# Shaping a nanobody against a hemerythrin domain protein

The target is a hemerythrin domain-containing protein from Pseudomonadota. Its binding site is mostly helical, with a patch of leucine, alanine and aromatic side chains among charged residues.

Target sequence: MELSYNDCGCSAEAAHKNEEATPSAPRELIPFILDRYHAVHRRELPELARLANKVETVHAEHARCPRGLAQFLADLEAELETHMTKEEQVLFPLLLANGGGCAPLAIRRMRLEHEDHHKALGELVRLTNDFSPPEGACGGWRRLYAGCAKLKADLEAHIALENEVLFPAFE

Starting nanobody (VHH) sequence: DVQLQESGGGLVQAGGSLRLSCAASGSILDFYIVGWWRQAPGKEREFVARIIDGRFTKLADSVKGRFTISIDSAENTLALQMNRLKPEDTAVYYCFAKNSREYWGQGTQVTVSS

The two are predicted to dock like this:
Amino acid sequence: MELSYNDCGCSAEAAHKNEEATPSAPRELIPFILDRYHAVHRRELPELARLANKVETVHAEHARCPRGLAQFLADLEAELETHMTKEEQVLFPLLLANGGGCAPLAIRRMRLEHEDHHKALGELVRLTNDFSPPEGACGGWRRLYAGCAKLKADLEAHIALENEVLFPAFE
Amino acid sequence: DVQLQESGGGLVQAGGSLRLSCAASGSILDFYIVGWWRQAPGKEREFVARIIDGRFTKLADSVKGRFTISIDSAENTLALQMNRLKPEDTAVYYCFAKNSREYWGQGTQVTVSS
Repeated sequence: MELSYNDCGCSAEAAHKNEEATPSAPRELIPFILDRYHAVHRRELPELARLANKVETVHAEHARCPRGLAQFLADLEAELETHMTKEEQVLFPLLLANGGGCAPLAIRRMRLEHEDHHKALGELVRLTNDFSPPEGACGGWRRLYAGCAKLKADLEAHIALENEVLFPAFE
Repeated sequence: DVQLQESGGGLVQAGGSLRLSCAASGSILDFYIVGWWRQAPGKEREFVARIIDGRFTKLADSVKGRFTISIDSAENTLALQMNRLKPEDTAVYYCFAKNSREYWGQGTQVTVSS
């Protein structure tokens, strides 16, 4: 199965034509996060882990083989699944009900986990040599690193949206 | 590599307005985060405004109500409309864009005189 890589076109095209980005209420923002980020991570991470395993197997003797990348991606997948489940089952329902209760404590926990995710992305950069496949790398290797670069960009944008736009109104 | 080019800076009287633009060598829509940061003499660079996923804005508290950030997809530019300018807004303004990497423009000087 080929991983789809899309660097463009994920946009609010109508909003761009107005020359001004529109702020969104949690009722618009939370479904956007679920669809654009949570669903996408769940779809793409397993494929990246599978592709990483193939690259590590086929190129096991290569000096630049990204040894440990498949295991790293599997670990990240498990961590993100737990993280997103907490948001979907506990935090986001609280925010959709206008916050209160344990929302500030849950947000603090999510912010701490986001710091761990940033650290993980640093390791991803190291394992892929800044997403730079070796000269002559096969198509699968190039697709793997392009997918990893997209994962980093997506996860950073995902965290920024939660930390900077969604969470502040409820802390 | 990605090139960002700012324009629209200059000298303006307090209370006046300026509009900054940033052109990108590739499509501005390819970046998940675009925005503006500024640096006054002797100070660290500080956040001004950003757009996430082309839709979700955040502005620094010091500029809320006075500045507006937008993307013009037809012109492939990021804009910062600055109204009711104050001497404290004097700085070099930098365009910022991010996907898997961070990119910065060269900066444009904004000077607000009293």

Numbering runs sequentially along each chain and follows no antibody scheme. All structures and effects on binding here are computed, not measured. Each candidate makes one swap in the template, meaning the best design so far.

## The hydrophobic patch and nearby alanines

Candidate 1 is p.Phe56Trp, in CDR2, where the phenylalanine rests against target Leu29, Phe32 and Leu161. What's the binding verdict on this swap?

Result: Favorable, with stronger binding predicted. Tryptophan keeps those partners and reaches target Glu28, while the pose shifts and binder Arg55 leaves target Phe32. The larger ring probably covers the patch more fully. Trp56 joins the template.

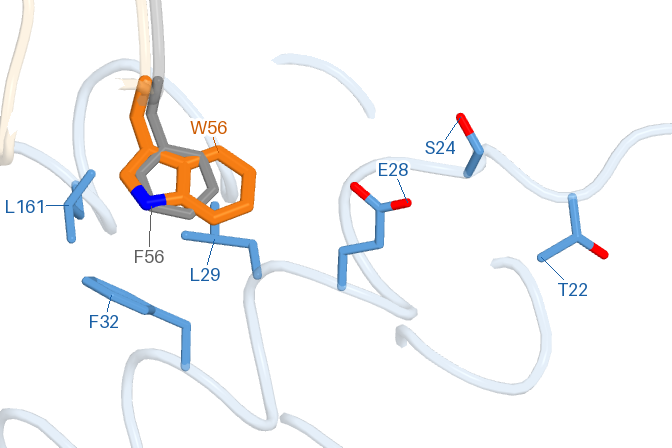
The p.Phe56Trp swap, with the old side chain in gray, the new in orange, and target residues including Glu28, Leu29, Phe32 and Leu161 in blue. Only one of the repeated predictions is pictured each time, with dashes for its possible hydrogen bonds; some don't hold up in repeat predictions, and the text doesn't count them.

Candidate 2 is p.Ile52Leu, at a CDR2 residue touching target Ala157, Ala160 and Leu161. After this swap, how well does the nanobody bind?

Result: Probably less well than before, by the prediction. Leucine loses target Ala157, and target Glu164 loses its packing with binder Arg50 and its backbone hydrogen bond to binder Lys58. Both side chains are hydrophobic, so the position of the branch seems to matter. Ile52 stays.

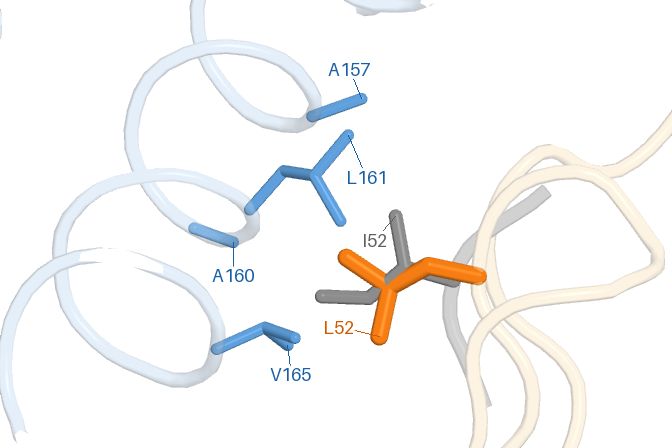
The p.Ile52Leu swap beside target Ala157, Ala160, Leu161 and Val165.

Candidate 3, p.Tyr32Phe, removes the hydroxyl from a CDR1 tyrosine lying against target Ala153. Does it leave the target bound more firmly than the template does?

Result: No, far less firmly in the model, which finds no reliable placement for the nanobody. A wholly nonpolar ring may suit this spot poorly, but there are no dependable contacts to show why. The swap is dropped.

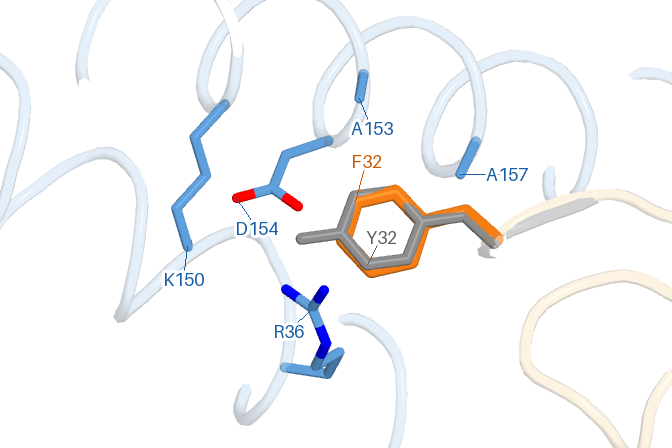
The p.Tyr32Phe swap near target Ala153, Asp154 and Ala157.

## The flanks of the site

Candidate 4 is p.Ser100Leu, in CDR3. The serine touches target Ala149, and its backbone hydrogen-bonds to target Lys152. What consequence does the swap have for binding?

Result: Predicted binding becomes stronger. Leucine keeps target Ala149 and reaches Phe131, though the hydrogen bond is gone. Elsewhere, binder Arg55 gains a salt bridge to target Glu28. Burying more nonpolar surface plausibly outweighs the lost bond. Leu100 is carried forward.

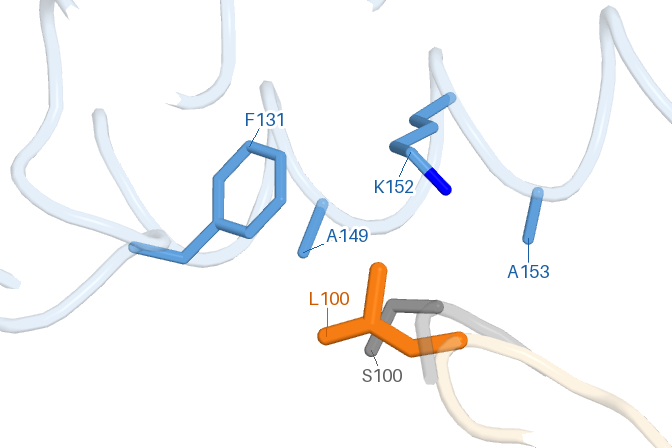
The p.Ser100Leu swap with target Phe131, Ala149, Lys152 and Ala153.

Candidate 5, p.Arg50Ile, replaces a CDR2 arginine that lies against target Glu164 and forms a salt bridge with it. Could this boost binding?

Result: Yes, a boost is predicted. Isoleucine only grazes target Glu164, but binder Lys58 now forms a salt bridge with it, while binder Arg55 loses its bridge to target Glu28. Removing the arginine may free the glutamate for a better placed partner. Ile50 enters the template.

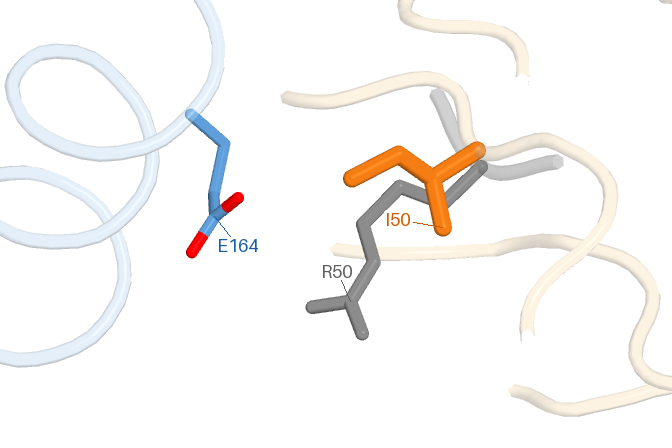
The p.Arg50Ile swap next to target Glu164.

Candidate 6 is p.Lys58Ser, shortening the CDR2 lysine that now touches target Glu164 and pairs with its charge. Would you expect this to loosen the nanobody's hold?

Result: Yes, the modelled hold loosens greatly. Serine touches target Glu164 and hydrogen-bonds to its backbone, but the salt bridge is lost. The pose shifts, separating binder Tyr32, Leu100 and Arg101 from target Ala157, Phe131 and Asp130, respectively. The charge pair appears to steady the whole interface, and Lys58 remains.

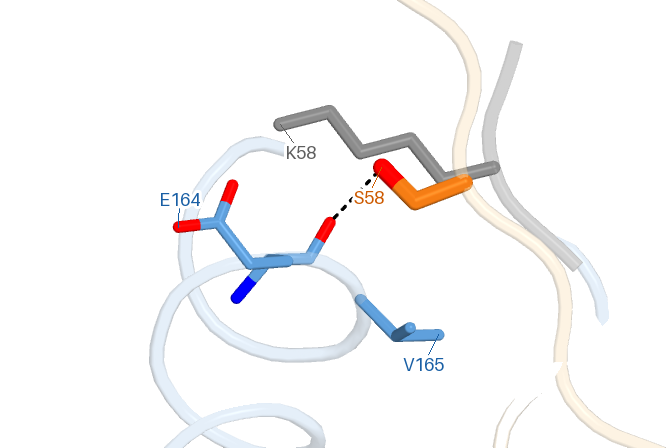
The p.Lys58Ser swap with target Glu164 and Val165.

## The helical face

Candidate 7 is p.Trp56Tyr. The binder's tryptophan spans target Glu28, Leu29, Phe32 and Leu161. What's the verdict on binding?

Result: Unfavorable, with much weaker binding predicted. Tyrosine retains the hydrophobic partners but misses target Glu28, as phenylalanine did. Together, these variants suggest that the surface rewards the breadth of tryptophan's fused rings. The template keeps Trp56.

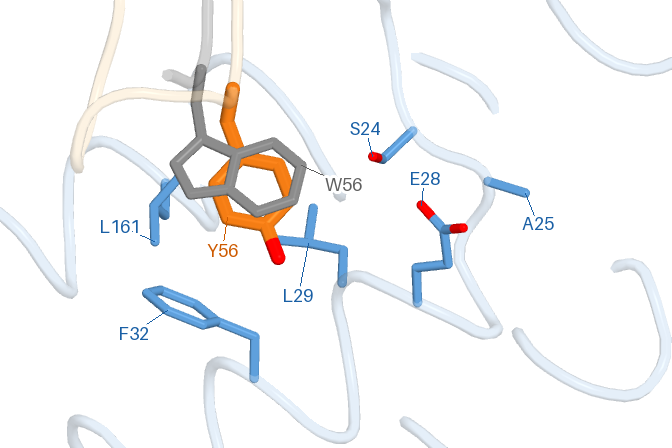
The p.Trp56Tyr swap among target Glu28, Leu29, Phe32 and Leu161.

Candidate 8, p.Ile52Gln, puts an amide where the binder's isoleucine meets target Ala160 and Leu161. How well does the nanobody bind afterward?

Result: Probably far less well, since the prediction falls sharply and yields no trustworthy pose. A likely reason is that the amide would have to shed water against nonpolar side chains that offer no hydrogen bonds in return. Ile52 is retained.

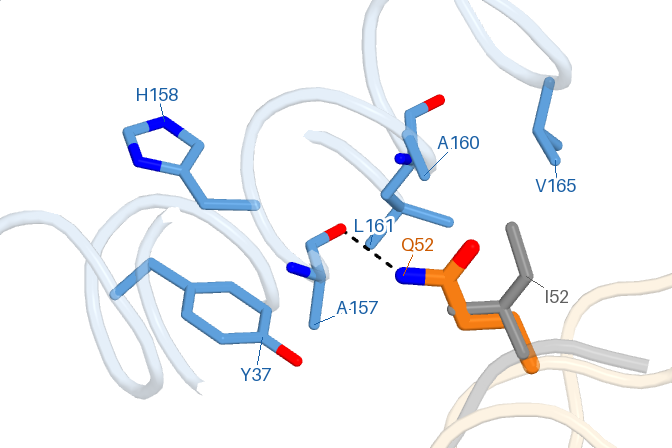
The p.Ile52Gln swap near target Tyr37, Ala157, Ala160 and Leu161.

Candidate 9 is p.Tyr32Glu. In the current template, this tyrosine touches target Ala153 and Ala157 and hydrogen-bonds to target Asp154. Is the target held more firmly after the swap?

Result: No, it is predicted to be held less firmly. Glutamate still meets target Ala157 but brings a negative charge close to Asp154, so repulsion probably contributes. The template is unchanged.

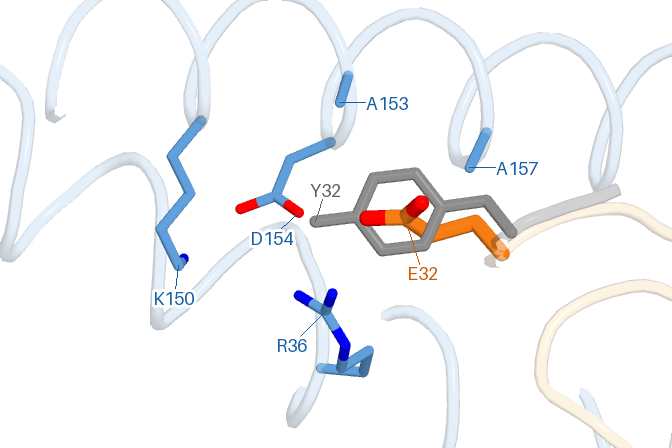
The p.Tyr32Glu swap beside target Ala153, Asp154 and Ala157.

## The acidic residues at either end

Candidate 10, p.Arg101Gln, replaces the CDR3 arginine that forms a salt bridge with Asp130 in a target loop. What does this do to binding?

Result: Computed binding becomes weaker. Glutamine finds no lasting partner, and binder Leu100 loses target Phe131. The salt bridge may also hold CDR3 where the neighboring leucine can reach that ring. Arg101 stays.

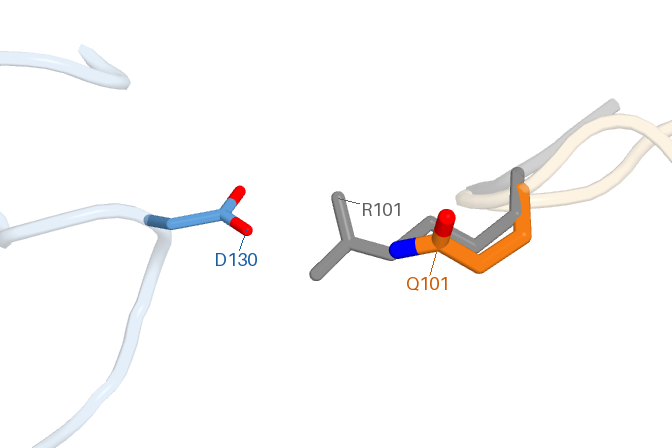
The p.Arg101Gln swap with target Asp130.

Candidate 11 is p.Ile50Tyr, placing a ring where the binder's isoleucine only brushes target Glu164. Could it strengthen binding?

Result: No, it is expected to reduce binding. Tyrosine makes fuller contact with target Glu164, so lost contacts do not explain the decline. As with arginine, a bulky side chain here may be a poor fit beside that glutamate. The template retains Ile50.

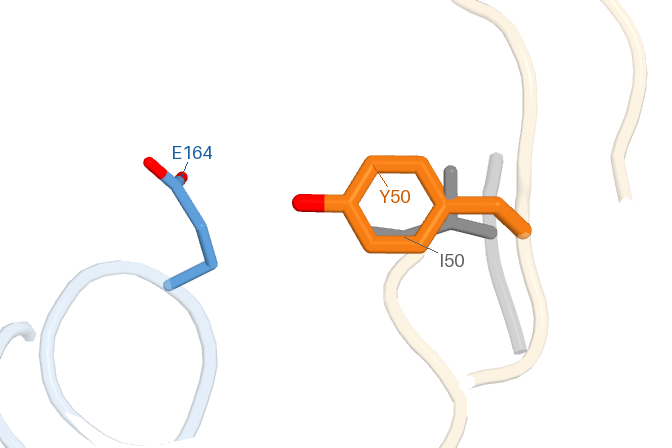
The p.Ile50Tyr swap next to target Glu164.

## The helices facing CDR1 and CDR2

Candidate 12, p.Ile52Glu, introduces a carboxylate where the binder's isoleucine sits on target Ala160 and Leu161. Would you expect the hold to loosen?

Result: Yes, the predicted hold loosens greatly, and no convincing complex emerges. Burying an unpaired charge is costly, and the similar outcome with glutamine suggests that polarity itself is unwelcome here. Ile52 remains.

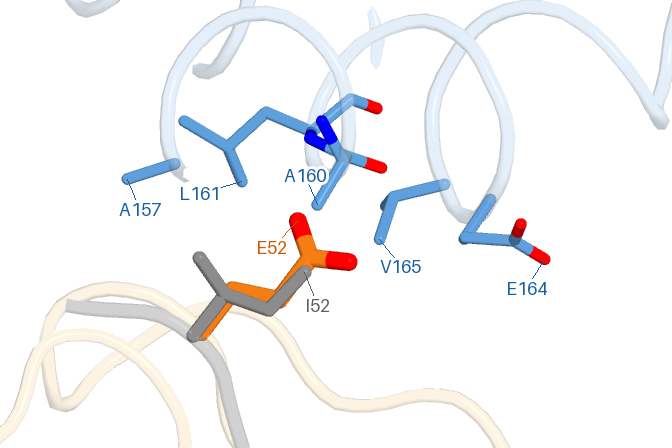
The p.Ile52Glu variant laid onto the template's pose, with target Ala157, Ala160, Leu161 and Glu164.

Candidate 13 is p.Tyr32Ala. It removes the CDR1 ring that contacts target Ala153 and Ala157, along with the hydrogen bond to target Asp154. What's the binding verdict?

Result: Favorable, with stronger binding predicted. Alanine makes only glancing contact with target Ala157, so the contacts do not account for the gain. The hydrogen bond is evidently dispensable, and a small neutral residue may fit beside the helix more easily than a ring or an acid. Ala32 joins the template.

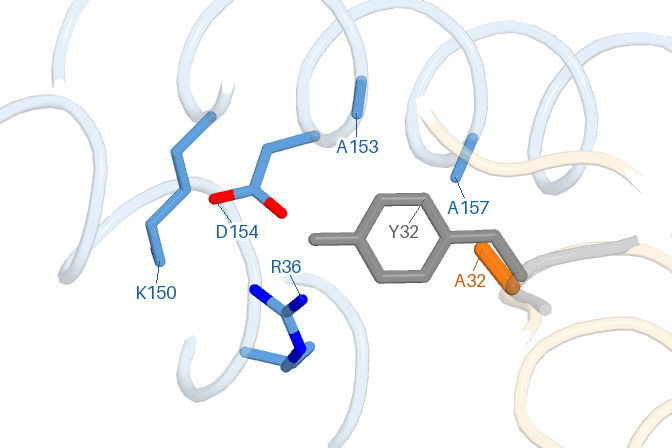
The p.Tyr32Ala swap near target Ala153, Asp154 and Ala157.

Candidate 14, p.Ile50Asn, exchanges the CDR2 isoleucine skimming target Glu164 for a polar residue of similar size. How well does this version bind?

Result: Probably far less well than before, according to the model, which cannot place it with confidence. Since isoleucine has so little contact with the target, its role may be to support neighboring binder side chains. The swap is discarded.

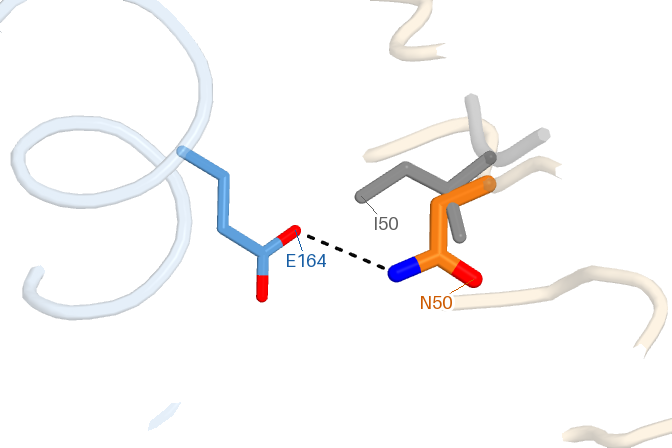
The p.Ile50Asn swap with target Glu164.

Candidate 15 is p.Asp53Pro. This CDR2 aspartate lies against target Phe32 and Tyr37 and hydrogen-bonds to the tyrosine. Does the swap leave the target bound more firmly?

Result: No, far less firmly by prediction, with no dependable pose. Proline cannot reproduce aspartate's hydrogen bonding and also constrains the backbone, and either effect could be responsible. Asp53 stays.

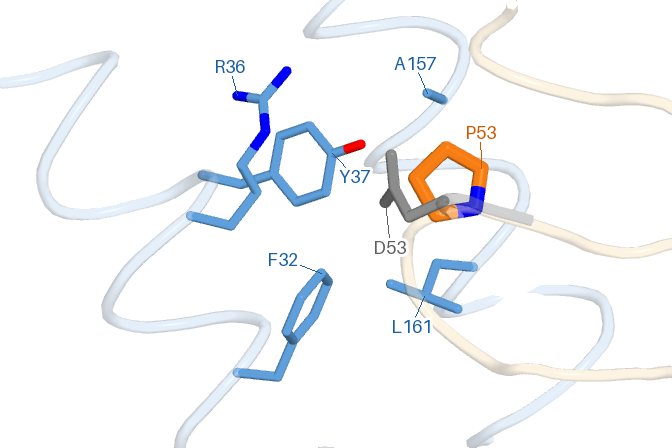
The p.Asp53Pro variant laid onto the template's pose, with target Phe32, Arg36 and Tyr37.

## The whole interface

The best design carries p.Tyr32Ala + p.Arg50Ile + p.Phe56Trp + p.Ser100Leu. It is predicted to bind far better than the starting nanobody, and its interface is modelled with confidence.

Final sequence: DVQLQESGGGLVQAGGSLRLSCAASGSILDFAIVGWWRQAPGKEREFVAIIIDGRWTKLADSVKGRFTISIDSAENTLALQMNRLKPEDTAVYYCFAKNLREYWGQGTQVTVSS

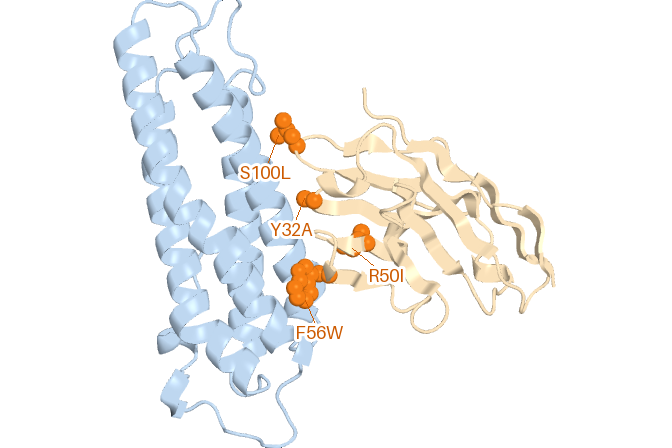
The final complex, with the target in pale blue, the binder in pale orange, and side chains that differ from the start as orange spheres.

The predictions favor a closely fitted hydrophobic center. Binder position 56 does best with a broad tryptophan, which covers target Glu28, Leu29, Phe32, Leu161 and Val165, and position 52 with isoleucine on target Ala160 and Leu161. Beside them, binder Asp53 hydrogen-bonds to target Tyr37, while in CDR3 Leu100 lies against target Phe131, Ala149 and Lys152.

Around this center, they favor positive side chains facing the target's acids. Binder Lys58 pairs with target Glu164, Arg101 with target Asp130, and Lys98, which no swap tests, with target Glu156. Binder positions 32 and 50 need little direct contact, and among the residues tried they prefer small alanine and nonpolar isoleucine, respectively.

On the binder, the predictions argue against polar or differently branched residues at 52, smaller rings at 56, a ring or an acid at 32, bulky or polar residues at 50, proline at 53, and removing the charge at 58 or 101.